The target was bacterial guanylate kinase: MKGIPYIVSAPSGAGKSTLCNMAVDFFSDLRHSISYTTRPPRQGEINGVEYHFIDGPAFERMAKTGEFLEYAGVHGKRYGTSGKDLEMLLAAGKSAMLDIDVQGAASIKKTLSNAVYIFILPPSLEVCEQRLIKRGKDNPEDIKRRVAAAREEINNASGYDYIIINDDLVAAFEKLKAIIIAESSKRERMAEKVNKAFGINVK

The starting binder was a nanobody, with each chain numbered sequentially: QLQLVESGGGLVQAGGSMRLSCAASGSFIRGKRGWHRQAPGKQRELVAAIYFDKTYYDDSVKGRFTISRDNTKNTVYLQMNSLKVEDTAVYYCARVDIEQGDSEFYWGQGTQVTVSS

Backbone model:
């Protein structure tokens, strides 16, 4: 049975990475989609685990030959999702957690029709800002810029199948688990297995 | 809050064995976990990592060290065999939250391993 691609988007400060890592840890048949990037590996990062680390020319070749489902620039570096890598993962029966921004998600909707689109929101922009401040990784100007970007992204939530407000982490994770479990049980996803097992033609 | 607690360090003779443990609060056992070490005056370096069914080892420890995990105890282990004096360091366990743009490293407080000749 083919795995399910889950497209997860969120503004900065919504807690997306924590929730996604919790889901990958919880479900033994769920994996992160490993992105390609032009940024160099940091100390302790391993090629093929955090990212596929490639140079600029290799990235441009993949982009020009249509190997990316989506790609974008962030802080002068490039990031992309391989369609071939994704299809191999799904064909092996593993579901994929794709951490993709709103523009990337819109781009791949035209080519990835069976994906599940999940948008994660903070309770408010004020909470979003406080979480960024508490994290302590950004200067005040970067925090201001990230909050402004978050407002823009929230306006695009209408294009998603599910919305999770992450106020309480445990409750938000229960909702994410429920979506993943429910999607795996949809009639159209189960049809092949059921038809094979019972010799019938459920559609 | 996620907390990582190392244990099992201490003094050992060269050629000996030791097992380090890293217990985590919560349920982040299947994500990327690793062991790093820092010898006096040196940079912290990756020793071993585990991510689902994949394991990674620094060349200096291949064949001697084994990383493993026990999901029921939410614990990652580093079995260190055939220890050498140059393995003397503070050993830190780590967890990595994988995210597009900026992966987050979370560290334990470290445990001292001293290998005497």
């Amino acid at each position: 049975m083919k795995g399910i691609p889950y497209i997860v988007s969120a503004p900065s400060g919504a807690g997306k990475s924590t929730l996604c890592n919790m889901a990958v840890d919880f479900f033994s048949d769920l994996r992160h989609s490993i992105s390609y990037t032009t940024r160099p590996p940091r100390q302790g990062e391993i090629n093929g685990v955090e990212y596929h680390f490639i140079d600029g020319p290799a990235f441009e070749r993949m982009a020009k030959t249509g190997e990316f489902l989506e790609y974008a620039g962030v802080h002068g570096k490039r990031y992309g999702t391989s369609g071939k890598d994704l299809e191999m993962l799904l064909a092996a029966g593993k579901s994929a957690m794709l951490d993709i921004d709103v523009q990337g998600a819109a781009s791949i909707k035209k080519t990835l029709s069976n994906a599940v689109y999940i948008f994660i929101l903070p309770p408010s922009l004020e909470v979003c800002e406080q979480r960024l401040i508490k994290r302590g990784k950004d200067n005040p100007e970067d925090i201001k810029r990230r909050v402004a970007a978050a407002r823009e992204e929230i306006n695009n939530a209408s294009g998603y199948d599910y919305i999770i407000i992450n106020d309480d982490l445990v409750a938000a994770f229960e909702k994410l688990k429920a979506i993943i479990i429910a999607e795996s049980s949809k009639r159209e996803r189960m049809a092949e297995k059921v038809n094979k097992a019972f010799g019938i033609n459920v559609k | 809050q996620l907390q990582l607690v190392e244990s099992g360090g201490g003094l050992v003779q060269a050629g000996g064995s030791m097992r380090l443990s890293c217990a985590a609060s919560g349920s982040f056992i299947r994500g990327k976990r690793g062991w790093h070490r820092q010898a006096p005056g040196k940079q912290r370096e990756l020793v071993a990592a585990i991510y689902f069914d994949k394991t990674y080892y620094d060349d200096s420890v291949k064949g001697r060290f084994t990383i493993s995990r026990d999901n029921t105890k939410n614990t990652v282990y580093l079995q260190m065999n055939s220890l050498k004096v140059e393995d003397t360091a503070v050993y830190y366990c780590a967890r990595v939250d994988i995210e597009q743009g900026d992966s987050e490293f979370y560290w334990g407080q470290g445990t001292q391993v001293t290998v005497s000749s």

All structures and outcomes described here were computed, and none was measured in an experiment.

The first candidate changed binder Lys32 to Asp, Glu99 to Lys and Phe105 to Tyr. Lys32 had formed a salt bridge with target Glu50, Glu99 had hydrogen-bonded to target Ser17, and Phe105 had rested on target Gly44. The combination was predicted to be deleterious. No reliable pose emerged, so repulsion between Asp32 and target Glu50 was only a plausible cause. The start remained the working design.

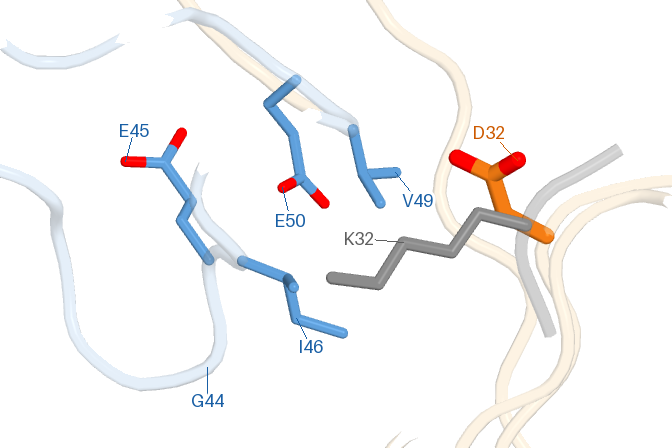
Lys32 to Asp near target Ile46, Val49 and Glu50, with the old side chain gray, the new one orange and target residues blue. Throughout, dashed lines are the polar contacts of just the one model drawn; the text goes by what most predictions agree on, which may be fewer bonds.

Next came Phe28 to Gly in CDR1 and Tyr51 to Ala in CDR2. Phe28 had bonded to target Asp25 through its backbone, and binder Tyr51 had lain against target Val49. The prediction was neutral, and neither change was kept. Both small residues made only marginal contact, but gains elsewhere, including a salt bridge from Glu99 to target Arg135, may have compensated.

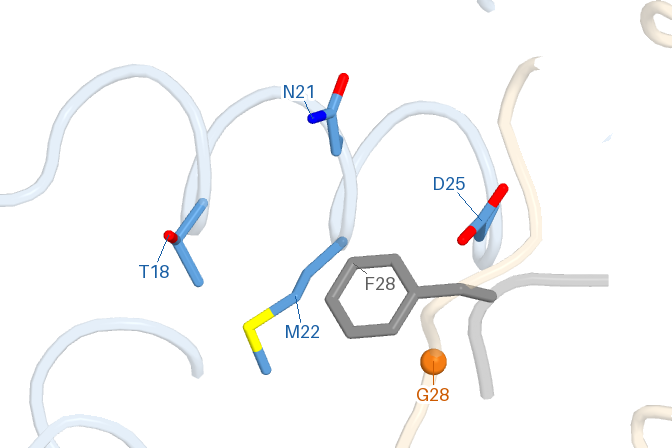
Phe28 to Gly beside target Asn21, Met22 and Asp25.

Gly31 to Leu in CDR1 was paired with Asp97 to Glu in CDR3. Gly31 had only grazed target Asp25, while Asp97 had packed against target Asn21. This candidate came out ahead in the prediction and became the working design. Leu31 leaned on Asp25 and bonded to it through the backbone, whereas Glu97 hardly met Asn21. The added packing suggested leucine as the contributor, though neither change was tried alone.

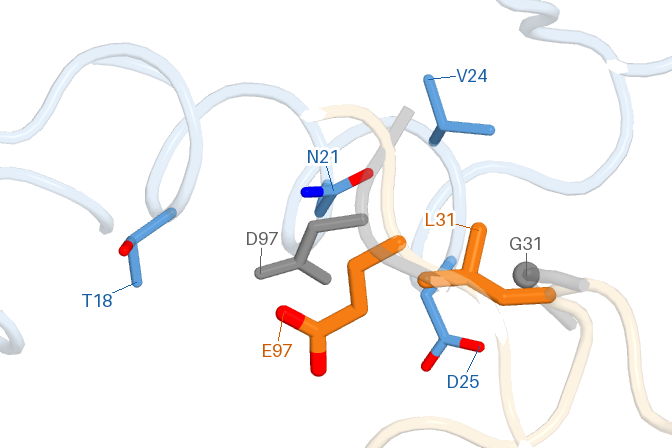
Gly31 to Leu and Asp97 to Glu near target Asn21 and Asp25.

Within CDR3, Ile98 to Ser accompanied Asp102 to Gln. Ile98 had touched target His32 and made a backbone hydrogen bond to target Asn21. Asp102 had formed a salt bridge with target Arg42, although it also sat near target Glu45. The pair fell behind in the prediction. The Ser98 backbone bonded to target Ser17, and Gln102 held Arg42 by a hydrogen bond alone. Lost packing or lost charge pairing could have been responsible.

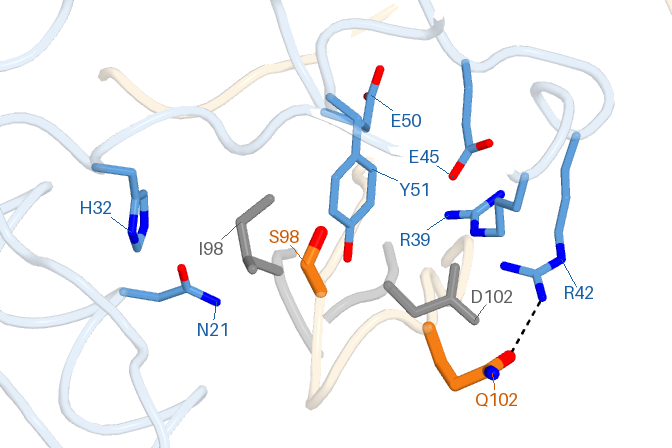
Ile98 to Ser and Asp102 to Gln with target Asn21, His32 and Arg42.

Ile29 to Asn altered a CDR1 residue whose backbone had hydrogen-bonded to target Asp25. It was predicted to be neutral and was not carried forward. Asn29 made the same bond, which probably depended little on the side chain.

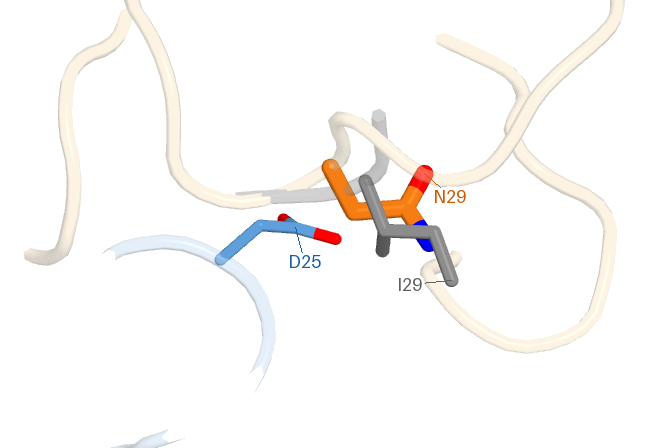
Ile29 to Asn next to target Asp25.

Another candidate combined Lys32 to Asn, Ala49 to Asn and Phe52 to Tyr. Lys32 had engaged target Gly44, Ile46 and Glu50, Ala49 had brushed Ile46, and Phe52 had covered target Val24, Ser28 and Arg31. The set came out level with the working design, which stayed in place. Asn32 hydrogen-bonded to Glu50, Asn49 packed against Ile46, and Tyr52 retained Arg31. The salt bridge thus seemed dispensable here, perhaps because a polar link survived.

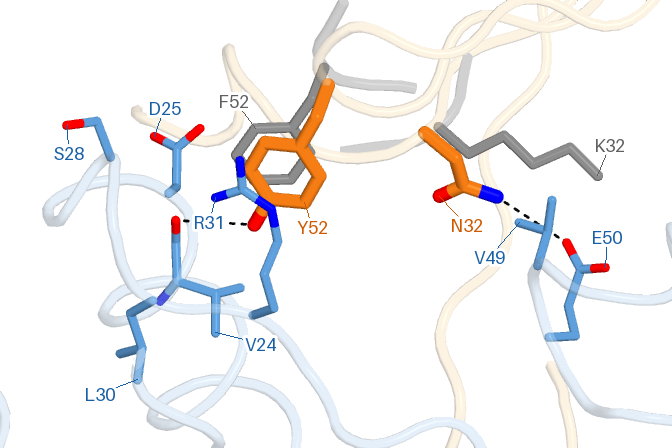
Phe52 to Tyr and Lys32 to Asn with target Val24, Arg31 and Glu50.

Tyr56 to Met replaced a CDR2 ring that had lain across target Ile46 and Val49. The change was predicted to be strongly deleterious. Met56 reached the same residues, so the contacts did not explain the size of the drop. A rigid ring may have covered this hydrophobic patch better than a flexible chain.

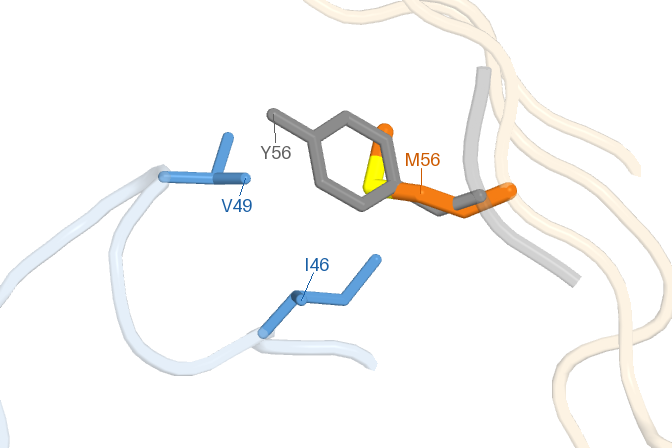
Tyr56 to Met against target Ile46 and Val49.

Lys32 to Phe was tried with Val96 to Tyr. The lysine had paired with target Glu50, which Val96 in CDR3 had scarcely reached. The prediction put this candidate behind. Phe32 settled on target Val49, while Tyr96 contacted target Glu45 and Glu50 and hydrogen-bonded to the former. These gains may not have repaid the loss of a polar partner for Glu50 at binder position 32.

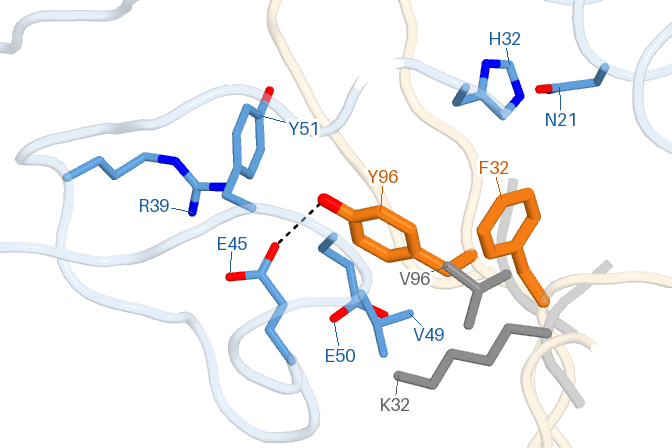
Lys32 to Phe and Val96 to Tyr near target Glu45, Val49 and Glu50.

Ile29 to Thr, Ile98 to Lys and Glu99 to Leu were made together. On the target, Ile29 had bonded to Asp25, Ile98 had met Asn21 and His32, and Glu99 had lightly touched Ser17. Their joint effect was predicted to be deleterious. Thr29 kept its backbone bond, but Lys98 now lay against Ser17 and Leu99 against His32. Binder Asp102 also lost its backbone bond to target Tyr51, suggesting that CDR3 sat less well.

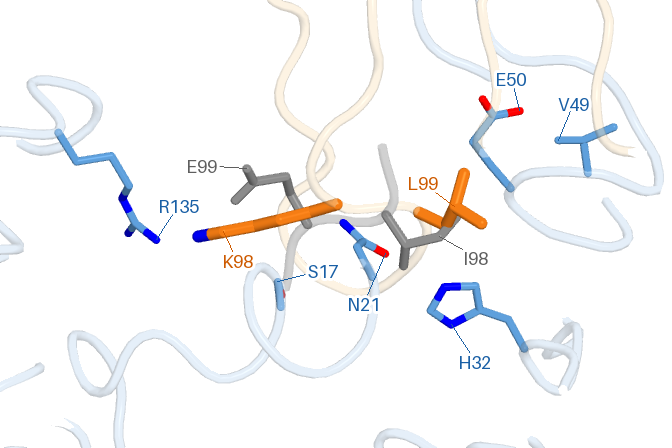
Ile98 to Lys and Glu99 to Leu with target Ser17, Asn21 and His32.

Ile29 to Pro and Ile98 to Leu revisited residues whose backbones had bonded to target Asp25 and Asn21, respectively. The candidate came out behind in the prediction. Both bonds disappeared, with Pro29 merely resting on Asp25 and Leu98 leaving target His32 for target Glu50. Proline's lack of an amide hydrogen could have disturbed CDR1, and leucine's different branching may have added to the cost.

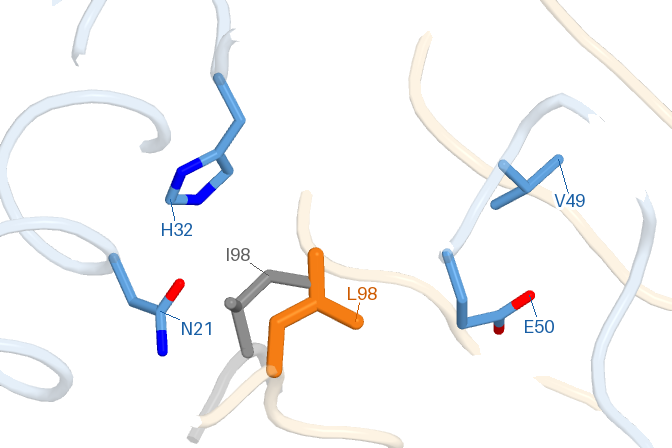
Ile98 to Leu among target Asn21, His32 and Glu50.

Ser103 to Lys changed a CDR3 residue that had hydrogen-bonded to target Glu45. It landed far behind in the prediction, and the complex could not be modelled with confidence. Although lysine can pair with glutamate, its length and charge may have been a poor match for nearby target Arg39 and Arg42.

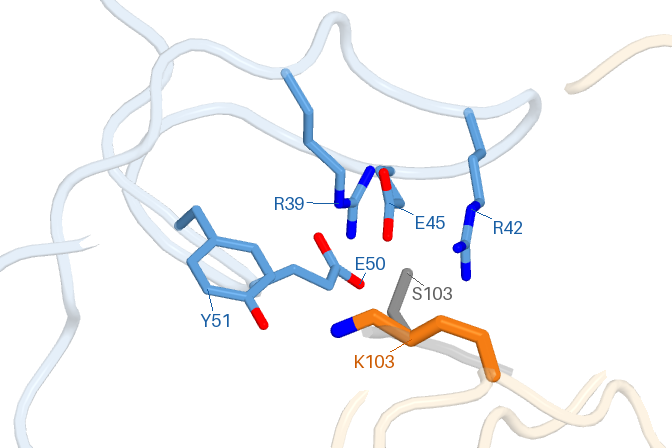
Ser103 to Lys near target Arg39, Arg42 and Glu45.

Further along CDR3, Phe105 to Gln replaced a ring that had rested on target Gly44 and Glu45. This was predicted to be deleterious. Gln105 only skimmed target Gln43, and the backbone bond from Asp102 to target Tyr51 was lost. A broad, flat side chain probably suited the exposed backbone around the target's glycine.

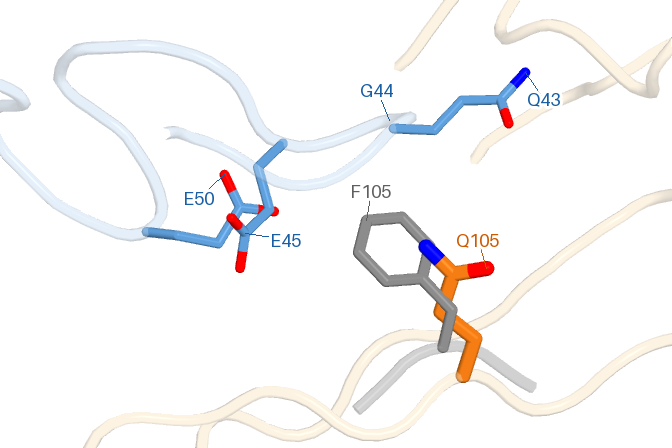
Phe105 to Gln beside target Gln43, Gly44 and Glu45.

Leu31 to Val, Phe52 to Leu and Val96 to Leu spanned all three CDRs. On the target, Leu31 had held Asp25, Phe52 had covered Val24, Ser28 and Arg31, and Val96 had grazed Glu50. The prediction placed the set behind the working design. The binder shifted, Val31 kept its packing without the backbone bond, and neither new leucine found a lasting contact. Losing the ring at 52 was one possible cause.

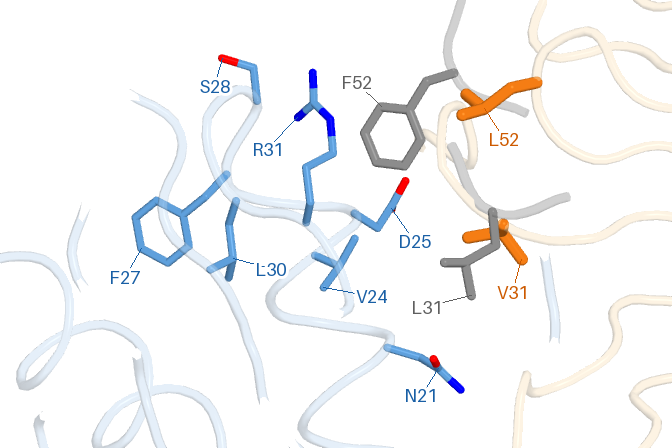
Leu31 to Val and Phe52 to Leu with target Val24, Asp25 and Arg31.

A further candidate carried Ile29 to Phe, Arg30 to Thr and Tyr51 to Leu. Ile29 and Arg30 had bonded to target Asp25, Arg30 had also engaged target Phe26 and Ser28, and binder Tyr51 had touched target Val49. Together they were predicted to be highly deleterious. No dependable pose was obtained, so disruption of the Arg30 hydrogen bonds remained a conjecture.

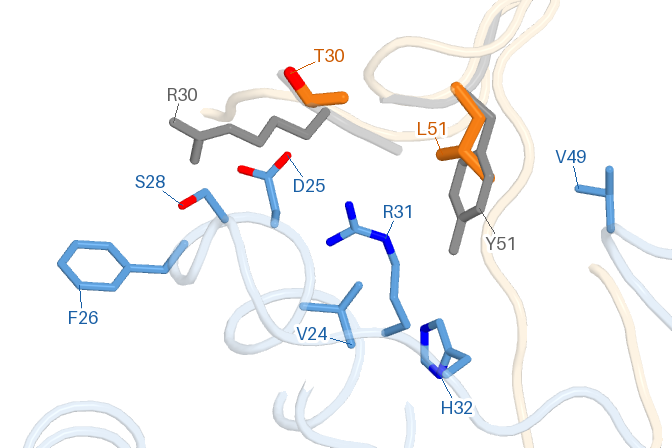
Arg30 to Thr and Tyr51 to Leu, laid onto the earlier design's pose, near target Asp25, Phe26 and Val49.

Ser27 to Arg, Tyr51 to His and Ile98 to Arg put one change in each CDR. Ser27 had brushed target Asp25, binder Tyr51 had met target Val49, and Ile98 had contacted target Asn21 and His32. This candidate came out far ahead in the prediction and became the working design. Arg27 lay against target Met22, and His51 kept Val49. Arg98 both packed against and hydrogen-bonded to His32, while its backbone bonded to target Ser17. Arginine's reach and branched polar tip may have offered what serine, lysine and leucine had not, but its share of the gain was not isolated.

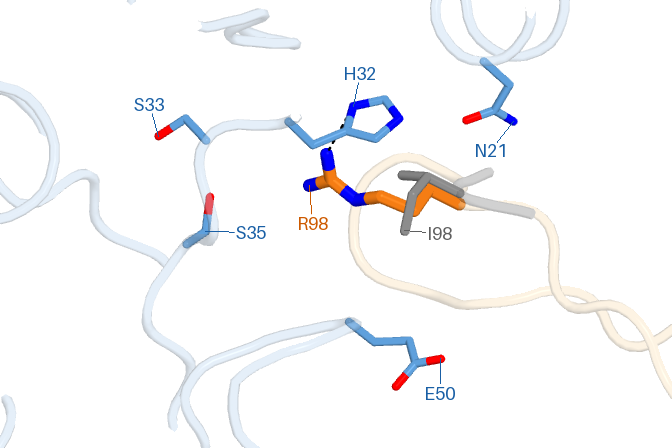
Ile98 to Arg near target Asn21, His32, Ser33 and Ser35.

In CDR1, Phe28 to Asp was combined with Leu31 to Gln. Phe28 had rested on target Asn21 and Met22, and Leu31 on target Asn21 and Asp25. The pair was predicted to be severely deleterious and gave no trustworthy pose. Replacing both hydrophobic side chains while bringing a negative charge near Asp25 may have loosened the loop from this target helix.

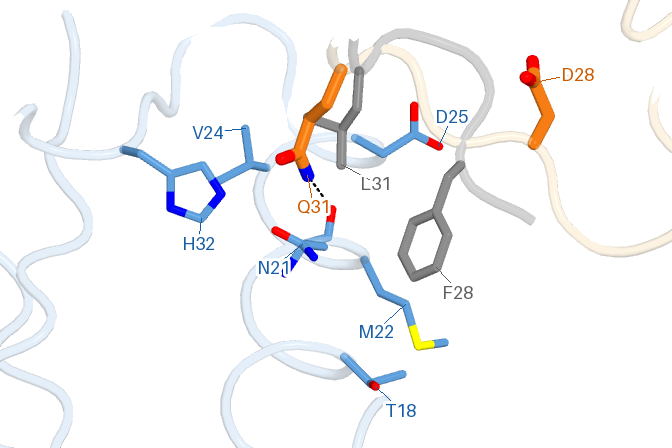
Leu31 to Gln and Phe28 to Asp along target Asn21, Met22 and Asp25.

Gly101 to Tyr altered a CDR3 residue whose backbone had bonded to target Arg39, Tyr51 and Tyr79. It was predicted to be beneficial and was kept. Of those bonds, Tyr101 retained the one to Tyr79, and it added packing against target Val74 and Tyr79. The ring probably covered hydrophobic surface that glycine had left open.

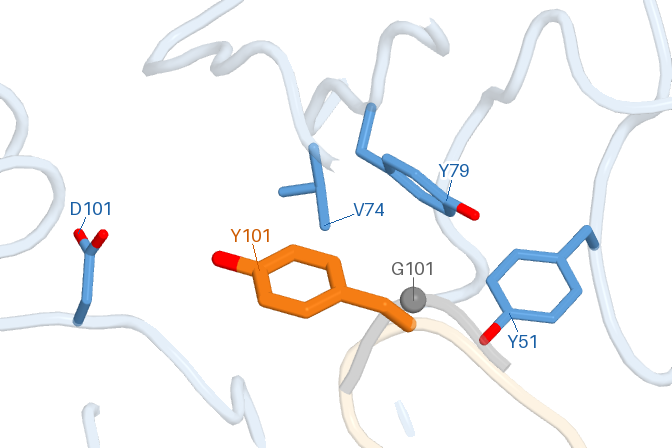
Gly101 to Tyr with target Tyr51, Val74 and Tyr79.

The best design overall differed from the start by Ser27 to Arg, Gly31 to Leu, Tyr51 to His, Asp97 to Glu, Ile98 to Arg and Gly101 to Tyr. It came out far ahead of the start in the prediction, with a confidently modelled interface.

Its sequence was: QLQLVESGGGLVQAGGSMRLSCAASGRFIRLKRGWHRQAPGKQRELVAAIHFDKTYYDDSVKGRFTISRDNTKNTVYLQMNSLKVEDTAVYYCARVEREQYDSEFYWGQGTQVTVSS

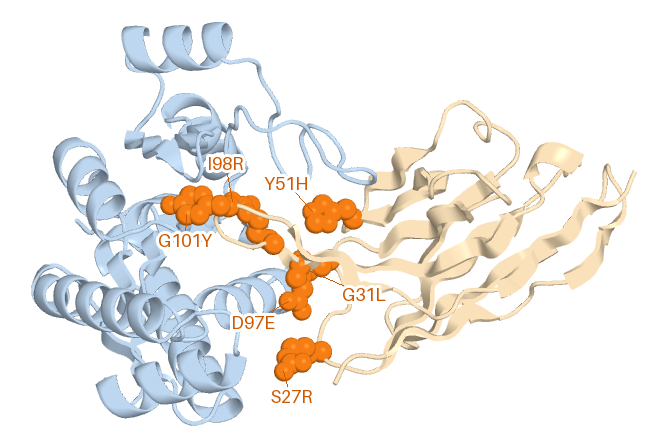
The whole final complex, with the target pale blue, the binder pale orange and side chains that differ from the start as orange spheres.

The predictions favored a binder whose CDR1 backbone, at positions 29 to 31, hydrogen-bonded to target Asp25, with Arg27, Phe28 and Leu31 packed along the same helix. They favored aromatic side chains at binder position 56 over target Ile46 and Val49, at 101 against target Val74 and Tyr79, and at 105 over target Gly44 and Glu45, plus a small polar serine at 103 facing Glu45. Each of those four preferences rested on a single change.

Combined changes pointed less firmly to arginine at binder position 98 near target His32, aspartate at 102 for target Arg39 and Arg42, a hydrogen-bond donor at 32 for target Glu50, and retention of binder Arg30 and a ring at 52. Binder positions 29 and 51 tolerated some variety. The predictions argued most clearly against methionine at 56, lysine at 103 and glutamine at 105, and more tentatively against proline at 29 or acidic side chains facing target Asp25 and Glu50.